# Antibody Fv variants against P2-like prophage tail protein X

The surface covered by the antibody comprised a short strand near the target's N terminus, the loop that follows it, the end of a helix and a loop from later in the chain. The target was a P2-like prophage tail protein X-like protein from Pseudomonadota, possibly one domain of it. All structures and effects on binding were computed rather than measured.

Target sequence: MATYRAKEGEMVDEICQLYYGRTQGVVERVYAANRGLAALGPRLPAGTLVELPEVEGEVVESRRVKVPWSQEQ

Starting Fv: VH: QVQLVQSGAEVKKPGASVKVSCKASGYTSTDYLIHWVRQAPGQGLEWMGYIHFKYGITKYNEKFKGKATMTSDTSASTAYMELSSLRSDDTAVYYCARSDLISISFEYWGQGTTVTVSS VL: DIVMTQSPSTLSASVGDRVTITCKASQSVSIYVAWYQQKPGKAPKLLISDATNLQSGVPSRFSGSGSGTEFTLTISSLQPDDFATYFCQQSYSYPLTFGQGTKLEIK

Co-folded model of the target and the binder:
Amino acid sequence: MATYRAKEGEMVDEICQLYYGRTQGVVERVYAANRGLAALGPRLPAGTLVELPEVEGEVVESRRVKVPWSQEQ
Amino acid sequence: QVQLVQSGAEVKKPGASVKVSCKASGYTSTDYLIHWVRQAPGQGLEWMGYIHFKYGITKYNEKFKGKATMTSDTSASTAYMELSSLRSDDTAVYYCARSDLISISFEYWGQGTTVTVSS
Amino acid sequence: DIVMTQSPSTLSASVGDRVTITCKASQSVSIYVAWYQQKPGKAPKLLISDATNLQSGVPSRFSGSGSGTEFTLTISSLQPDDFATYFCQQSYSYPLTFGQGTKLEIK
């Protein structure tokens, strides 16, 4: 788990794209790990601490199990 | 060892453009930020912006929007910064520097690229 | 933009002296200040992160302190290798900003 410090006006989905490379499947986890974050609105005040849960393994496992194929790339 | 090697010095005339490169080497992930920092002769350090090396996401200091364009090429392990419409006050040393995504402190720096704009 | 103001601009000291360089922020930046050393013709070198965290390989005579709006870099016993210009930098808010620098000259 890592802690990200928001800079003025940053949004959770921007932080997710920066840190995870995507928003899908991760934005919910970030909100779940940061009680009260949604109440601050879409643009975060500077200094807001955002806990970033680890998602490794889930994505890798999914890709490994379901990869096949056209996908042989 | 992480190492950042920049392209060589450039001498340009006003109105021209220049593209500075910053090649990363060593065993590194692509999940890091490349920052560009300028230092005019006898002056301090000025942050210009960053690019996420893997995803190409950029953030610019407003002062340099429209002047600087940052790109990255992960296959070449290289980040670029292009300066357009050069003026004499763009004369400076331009550094690339690396940070991780969380801690924004610059542990790794390129050697600097001197850009001289003279009429 | 957060303005980082260093003092003094130039500091002359002798080998063995304890020297202190101060950086003041125009608003609170919590602990998110880094310190750099720059020698002529070279890139800056990171000394301290997050106000107090000494970087690996940096001599223990360097230390940092402060939070909020005031930060200090201290060299407990000045060595000849410490002749350089020193910069503070805040990472609390974009744009990232540096202090104007303190040139440390050895008598």

Residues were numbered sequentially along each chain, not by an antibody scheme. In the starting model, heavy-chain H52, Y55 and I57 of CDR-H2 lay against target Q17, L18, Y20 and G21, while L101 and I102 of CDR-H3 together covered target Y4 and Y19. Light-chain Y32 and S91 met target R5, and light-chain Y92 and Y94 touched target A46 and K7, respectively. Each mutant was built on and compared with the incumbent, the best design at that point.

## Light-chain Y32D and Y94E

Light-chain Y32D with Y94E was predicted to weaken binding greatly. The two tyrosines had rested against target R5 and K7. Although carboxylates could in principle pair with those basic residues, the mutant yielded no reliable pose, and the starting design remained the incumbent.

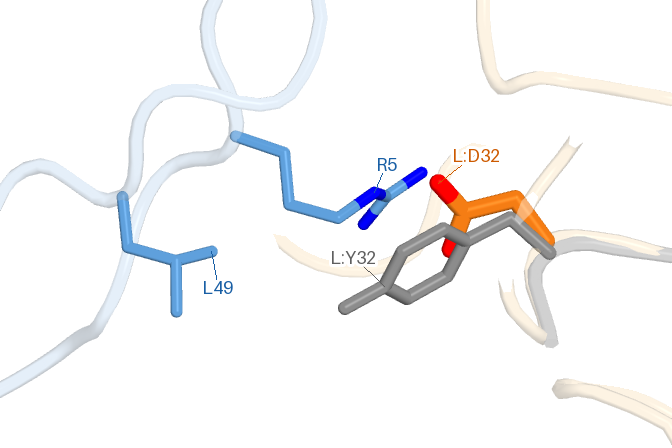
Light-chain Y32D overlaid on the earlier pose, with the old side chain gray, the new one orange and target R5 and L49 blue. Only one of the repeated predictions is pictured each time, with dashes for its possible hydrogen bonds; the text counts only contacts that most of the models share.

## Heavy-chain H52F

Predicted affinity rose sharply with heavy-chain H52F, and this mutant became the incumbent. Histidine had touched target L18 and hydrogen-bonded to its backbone. Phenylalanine gave up that bond but contacted both L18 and Y19, suggesting that this patch suited a nonpolar ring. The pose shifted, and heavy-chain L101 gained contact with target Y4 and a main-chain hydrogen bond with target R5.

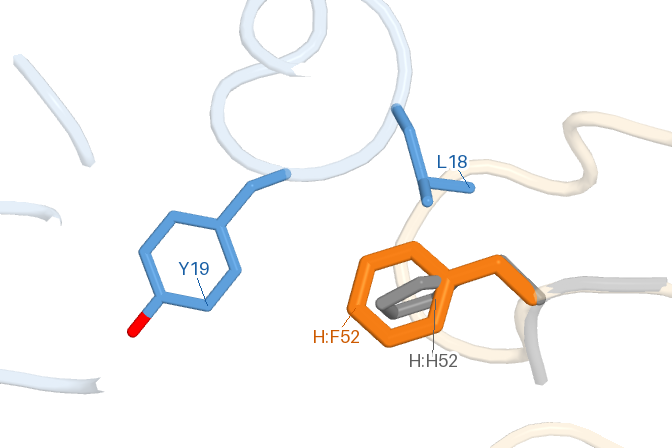
Heavy-chain H52F beside target L18 and Y19, with the old binder overlaid on the new pose.

## Heavy-chain S103Q and light-chain Y92T

The mutant carrying heavy-chain S103Q and light-chain Y92T was expected to be a weaker binder and was dropped. Glutamine lost the serine's backbone hydrogen bond to target R5. Threonine kept the main-chain bond with target E8, but lacked the tyrosine's second hydrogen bond to E8 and its packing against E8 and A46. Either loss could have mattered.

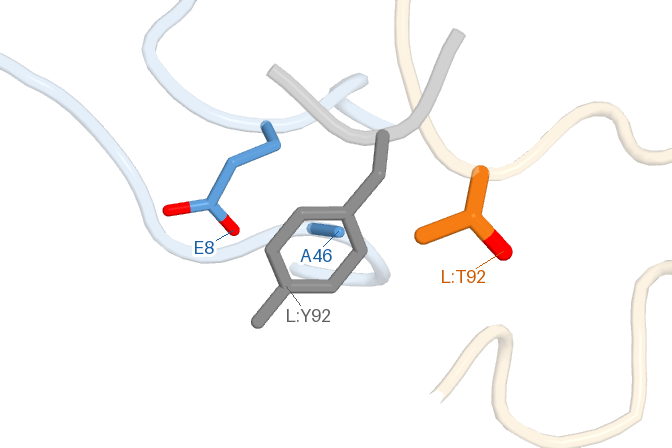
Light-chain Y92T with target E8 and A46.

## Light-chain Y32R and D50G

With light-chain Y32R and D50G, predicted affinity fell steeply. In the incumbent, Y32 lay against target R5, A46 and G47, and D50 formed a salt bridge with R5. The mutant could not be placed with confidence, but removing an acid and adding a positive charge beside an arginine was plausibly unfavorable.

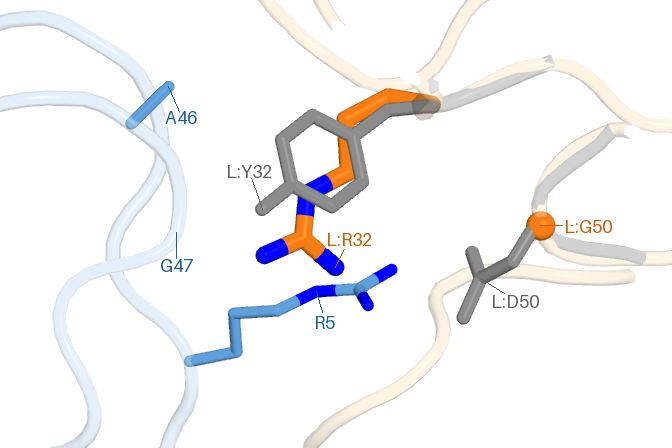
Light-chain Y32R and D50G overlaid on the earlier pose, near target R5, A46 and G47.

## Light-chain Y92E

Light-chain Y92E alone was predicted to weaken binding substantially. Glutamate retained the main-chain bond with target E8 and contact with A46, but lost the other hydrogen bond and the packing at E8. Repulsion between the two acids may have driven the accompanying shift in pose, in which light-chain D50 lost its salt bridge to target R5.

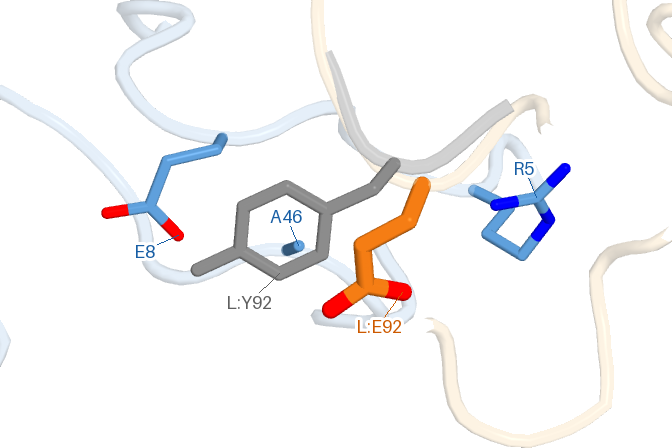
Light-chain Y92E with target R5, E8 and A46.

## Heavy-chain S103Y and light-chain Y32S

Combining heavy-chain S103Y with light-chain Y32S gave a mutant predicted to bind far worse. Both original residues had contacted target R5. Crowding at one position and loss of a covering ring at the other were possible causes, though no dependable pose was available to distinguish them.

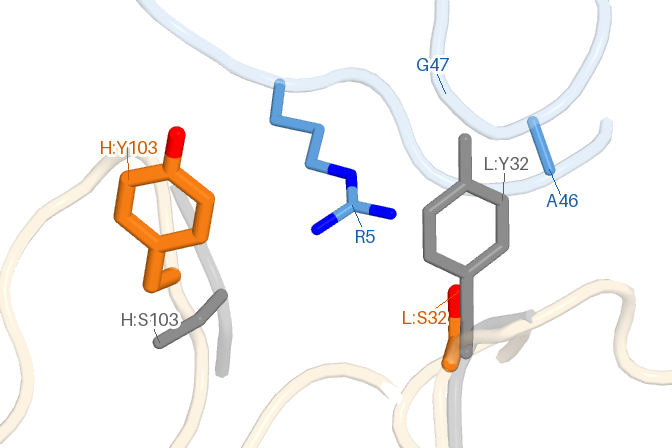
Light-chain Y32S and heavy-chain S103Y near target R5, A46 and G47.

## Heavy-chain I102K and light-chain Y92W

Predicted affinity fell markedly with heavy-chain I102K and light-chain Y92W. Isoleucine had packed against target T3 and R5, whereas lysine touched T3 and L49, keeping the backbone bond to R5 but bringing a like charge nearby. Tryptophan still covered target E8 and A46 without reproducing the tyrosine's additional hydrogen bond. The pose moved, and the light-chain D50 salt bridge disappeared.

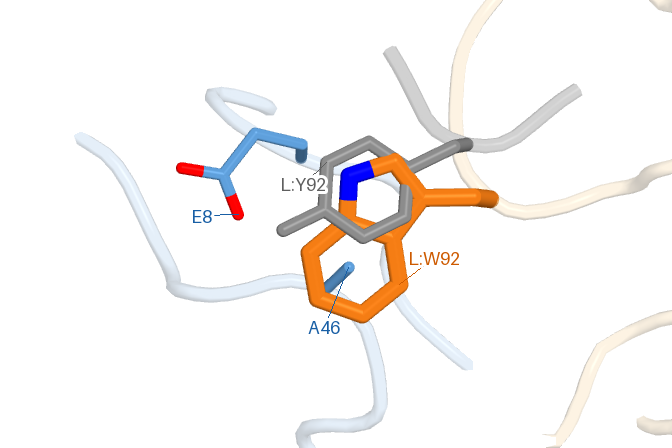
Light-chain Y92W beside target E8 and A46.

## Heavy-chain L101W and light-chain Y32Q

Heavy-chain L101W with light-chain Y32Q was expected to make a much weaker binder. Tryptophan added target L18 to the leucine's contacts with Y4 and Y19, but lost the main-chain bond with R5. Glutamine kept target R5 while releasing A46 and G47. In the altered pose, light-chain Y92 also lost both hydrogen bonds to target E8.

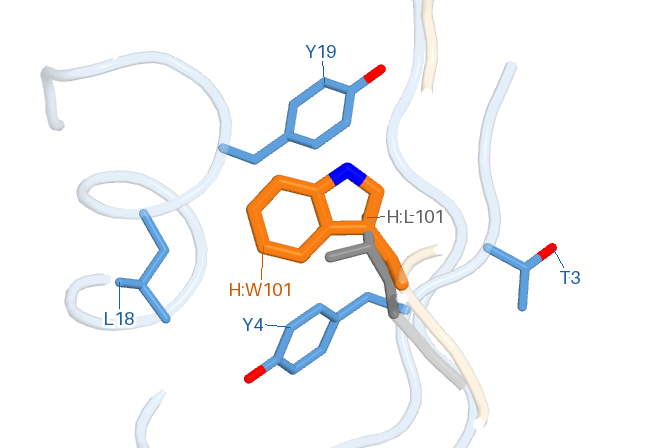
Heavy-chain L101W among target T3, Y4, L18 and Y19.

## Heavy-chain F53V and light-chain Y92L

The heavy-chain F53V, light-chain Y92L mutant was predicted to bind much worse. Neither residue at position 53 made a persistent target contact. Leucine at 92 kept target A46 but held E8 only through the main chain, and light-chain D50 lost its salt bridge as the pose shifted. The contacts pointed to Y92L, although an indirect effect of F53V remained possible.

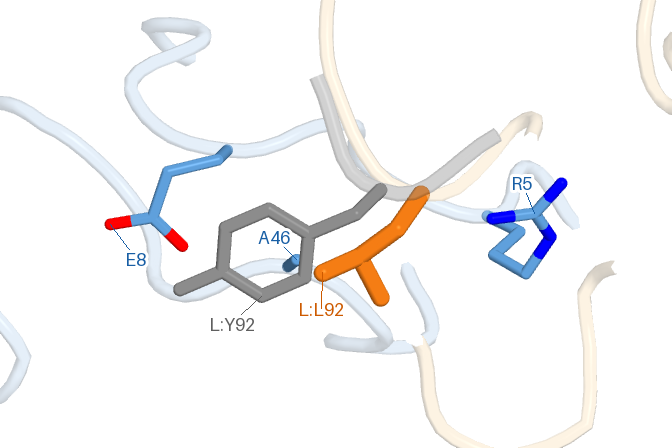
Light-chain Y92L with target R5, E8 and A46.

## Heavy-chain I57V and I104Y

Heavy-chain I57V and I104Y were together predicted to strengthen binding, and both joined H52F in the incumbent. Valine kept the contact with target L18 and added Q17. Tyrosine preserved the packing against target K7 while also touching and hydrogen-bonding to Y4, and light-chain Y94 gained a hydrogen bond to target E10. Broader coverage probably helped, but neither mutation was tested alone.

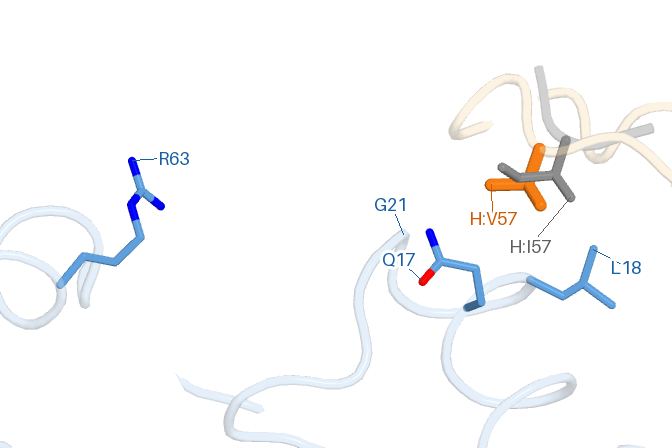
Heavy-chain I57V with target Q17, L18, G21 and R63.

## Heavy-chain Y104F

Heavy-chain Y104F left predicted affinity essentially unchanged, so tyrosine was retained. Phenylalanine lay against target Y4 and K7 without the hydrogen bond to Y4, implying that the hydroxyl contributed little.

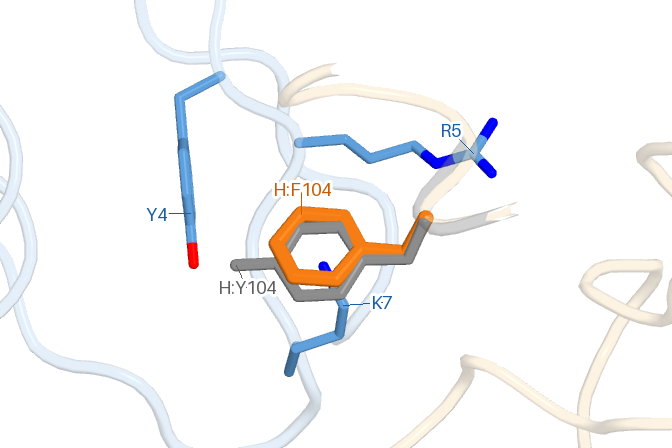
Heavy-chain Y104F near target Y4, R5 and K7, with the old binder overlaid on the new pose.

## Heavy-chain L101I and light-chain Y92L

Pairing heavy-chain L101I with light-chain Y92L caused a large fall in predicted affinity. Both positions kept their packing partners, but position 101 lost its main-chain bond with target R5, and position 92 its side-chain hydrogen bond to target E8. Heavy-chain D31 also lost a hydrogen bond to target Y19. Nonpolar contact alone appeared insufficient.

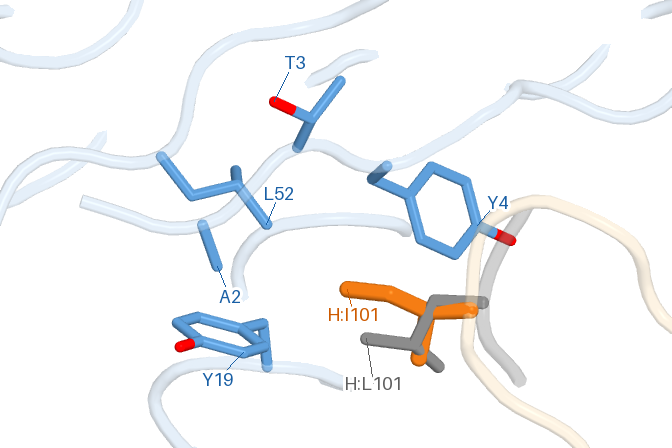
Heavy-chain L101I among target A2, T3, Y4 and Y19.

## Heavy-chain Y55N and light-chain S91D

The mutant with heavy-chain Y55N and light-chain S91D was predicted to bind better and became the incumbent. Tyrosine had lain across target Y19, Y20 and G21; asparagine instead hydrogen-bonded to the backbone of L18 and Y19, chemistry suited to the exposed carbonyls at a helix end. Serine had only grazed target K7, whereas aspartate gave target R5 a second salt bridge. Heavy-chain K54 also gained a hydrogen bond to target Y19. The two mutations' contributions could not be separated.

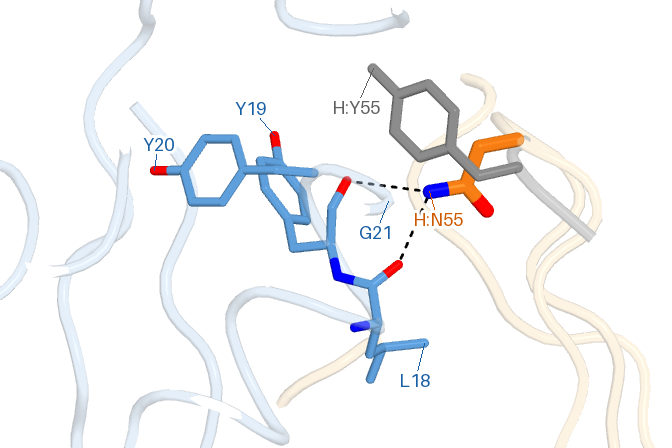
Heavy-chain Y55N beside target L18, Y19, Y20 and G21.

## Heavy-chain I102T and light-chain Y32D

Heavy-chain I102T with light-chain Y32D was predicted to weaken binding. Threonine touched only target T3, losing the isoleucine's contacts with Y4 and R5. Aspartate formed a salt bridge with target R5 in place of the ring's packing against R5, A46 and G47. The added charge pair apparently did not offset the lost coverage.

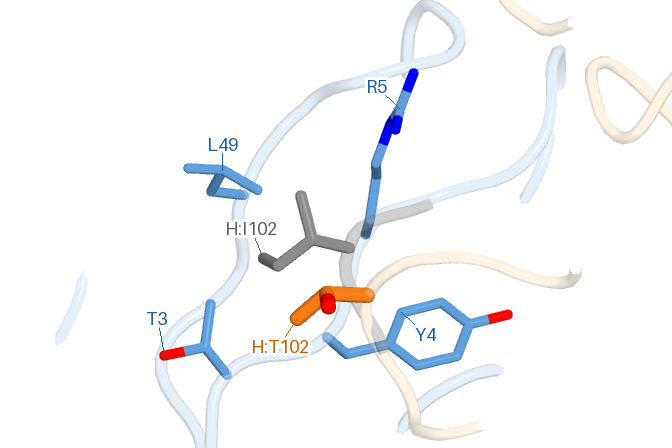
Heavy-chain I102T with target T3, Y4, R5 and L49.

## Heavy-chain L101E

The single mutation heavy-chain L101E sharply lowered predicted affinity. Glutamate kept the contact with target Y4 and the main-chain bond with R5, but no longer packed against Y19, which also lost its hydrogen bond from heavy-chain K54. A charge was probably poorly accommodated between the two aromatic residues.

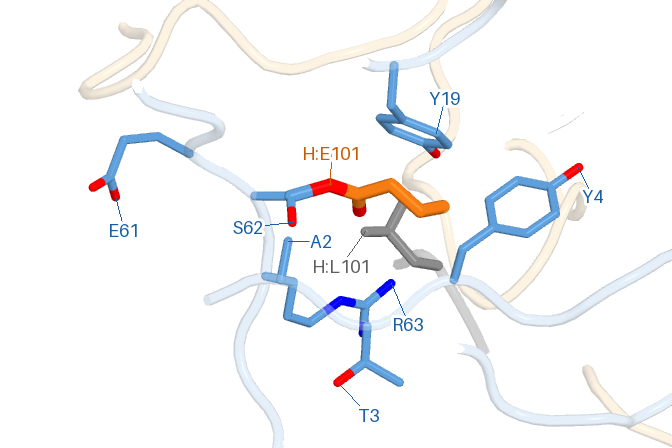
Heavy-chain L101E with nearby target residues, including Y4, Y19 and E61.

## Heavy-chain F52I and L101I

Heavy-chain F52I plus L101I was expected to yield a far weaker binder. Position 52 slid from target L18 and Y19 to Q17 and L18, while position 101 exchanged target Y4 for L18 and lost its bond with R5. Hydrogen bonds from heavy-chain K54 and N55 also vanished, suggesting that shape mattered here as well as hydrophobicity.

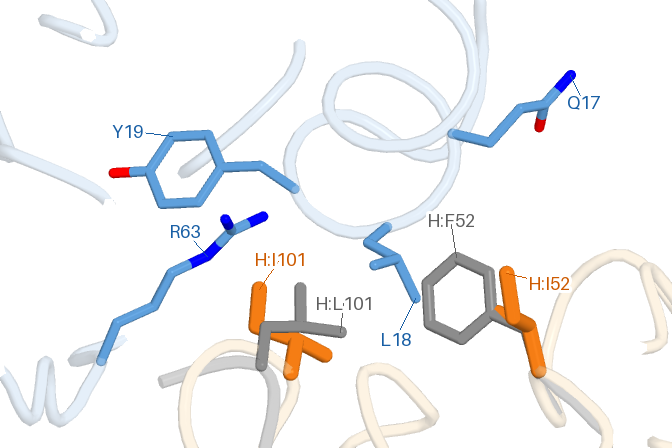
Heavy-chain F52I and L101I near target Q17, L18 and Y19, with the old binder overlaid on the new pose.

## Heavy-chain D31T

The heavy-chain D31T mutant was predicted to bind about as well as the incumbent, which was kept. Aspartate had touched and hydrogen-bonded to target Y19, while threonine scarcely reached it. That interaction therefore seemed dispensable.

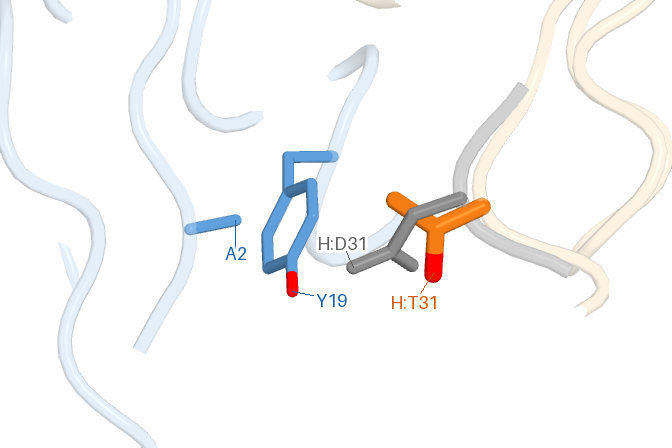
Heavy-chain D31T with target A2 and Y19.

## Heavy-chain T30D and light-chain Y32F

Predicted affinity held roughly steady with heavy-chain T30D and light-chain Y32F, and neither was adopted. Position 30 made no lasting target contact in either form. Despite a shift in pose, phenylalanine covered target R5, A46 and G47 as tyrosine had, suggesting that the ring was the useful feature.

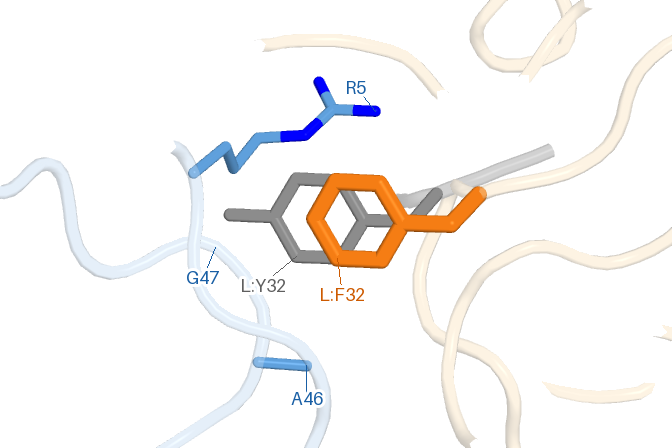
Light-chain Y32F beside target R5, A46 and G47.

## Heavy-chain H52F, Y55N, I57V and I104Y with light-chain S91D

The best design of the series carried these five mutations. It had a confidently modelled interface and was predicted to bind far better than the starting Fv.

Final Fv: VH: QVQLVQSGAEVKKPGASVKVSCKASGYTSTDYLIHWVRQAPGQGLEWMGYIFFKNGVTKYNEKFKGKATMTSDTSASTAYMELSSLRSDDTAVYYCARSDLISYSFEYWGQGTTVTVSS VL: DIVMTQSPSTLSASVGDRVTITCKASQSVSIYVAWYQQKPGKAPKLLISDATNLQSGVPSRFSGSGSGTEFTLTISSLQPDDFATYFCQQDYSYPLTFGQGTKLEIK

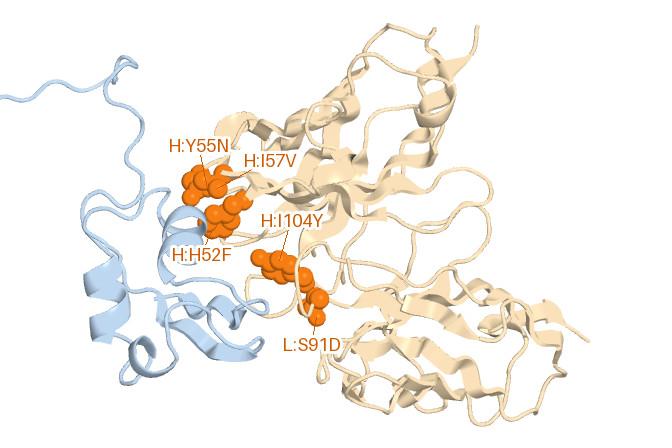
The whole final complex, with the target pale blue, the binder pale orange and side chains that differ from the start as orange spheres.

At target L18 and Y19, the predictions favored phenylalanine at heavy-chain 52, the only gain traced to a single mutation. Along the target strand from T3 to R5, they favored leucine at heavy-chain 101 and, on evidence from double mutants, isoleucine at 102, each combining nonpolar packing with a backbone hydrogen bond. Heavy-chain V57 with an aromatic residue at 104 was favored as a pair, as was heavy-chain N55 with light-chain D91.

Target R5 was best served in the models by a tyrosine or phenylalanine ring at light-chain 32 and aspartates at light-chain 50 and 91. Target E8 was best matched by tyrosine at light-chain 92, the only residue tried there that supplied both packing and a side-chain hydrogen bond. Heavy-chain 30 and 31 tolerated the substitutions tried. The predictions argued against acids at heavy-chain 101 or light-chain 92 and, less directly, against added positive charge near target R5, reshaping heavy-chain L101, or trading the light-chain aromatic contacts for charge pairs.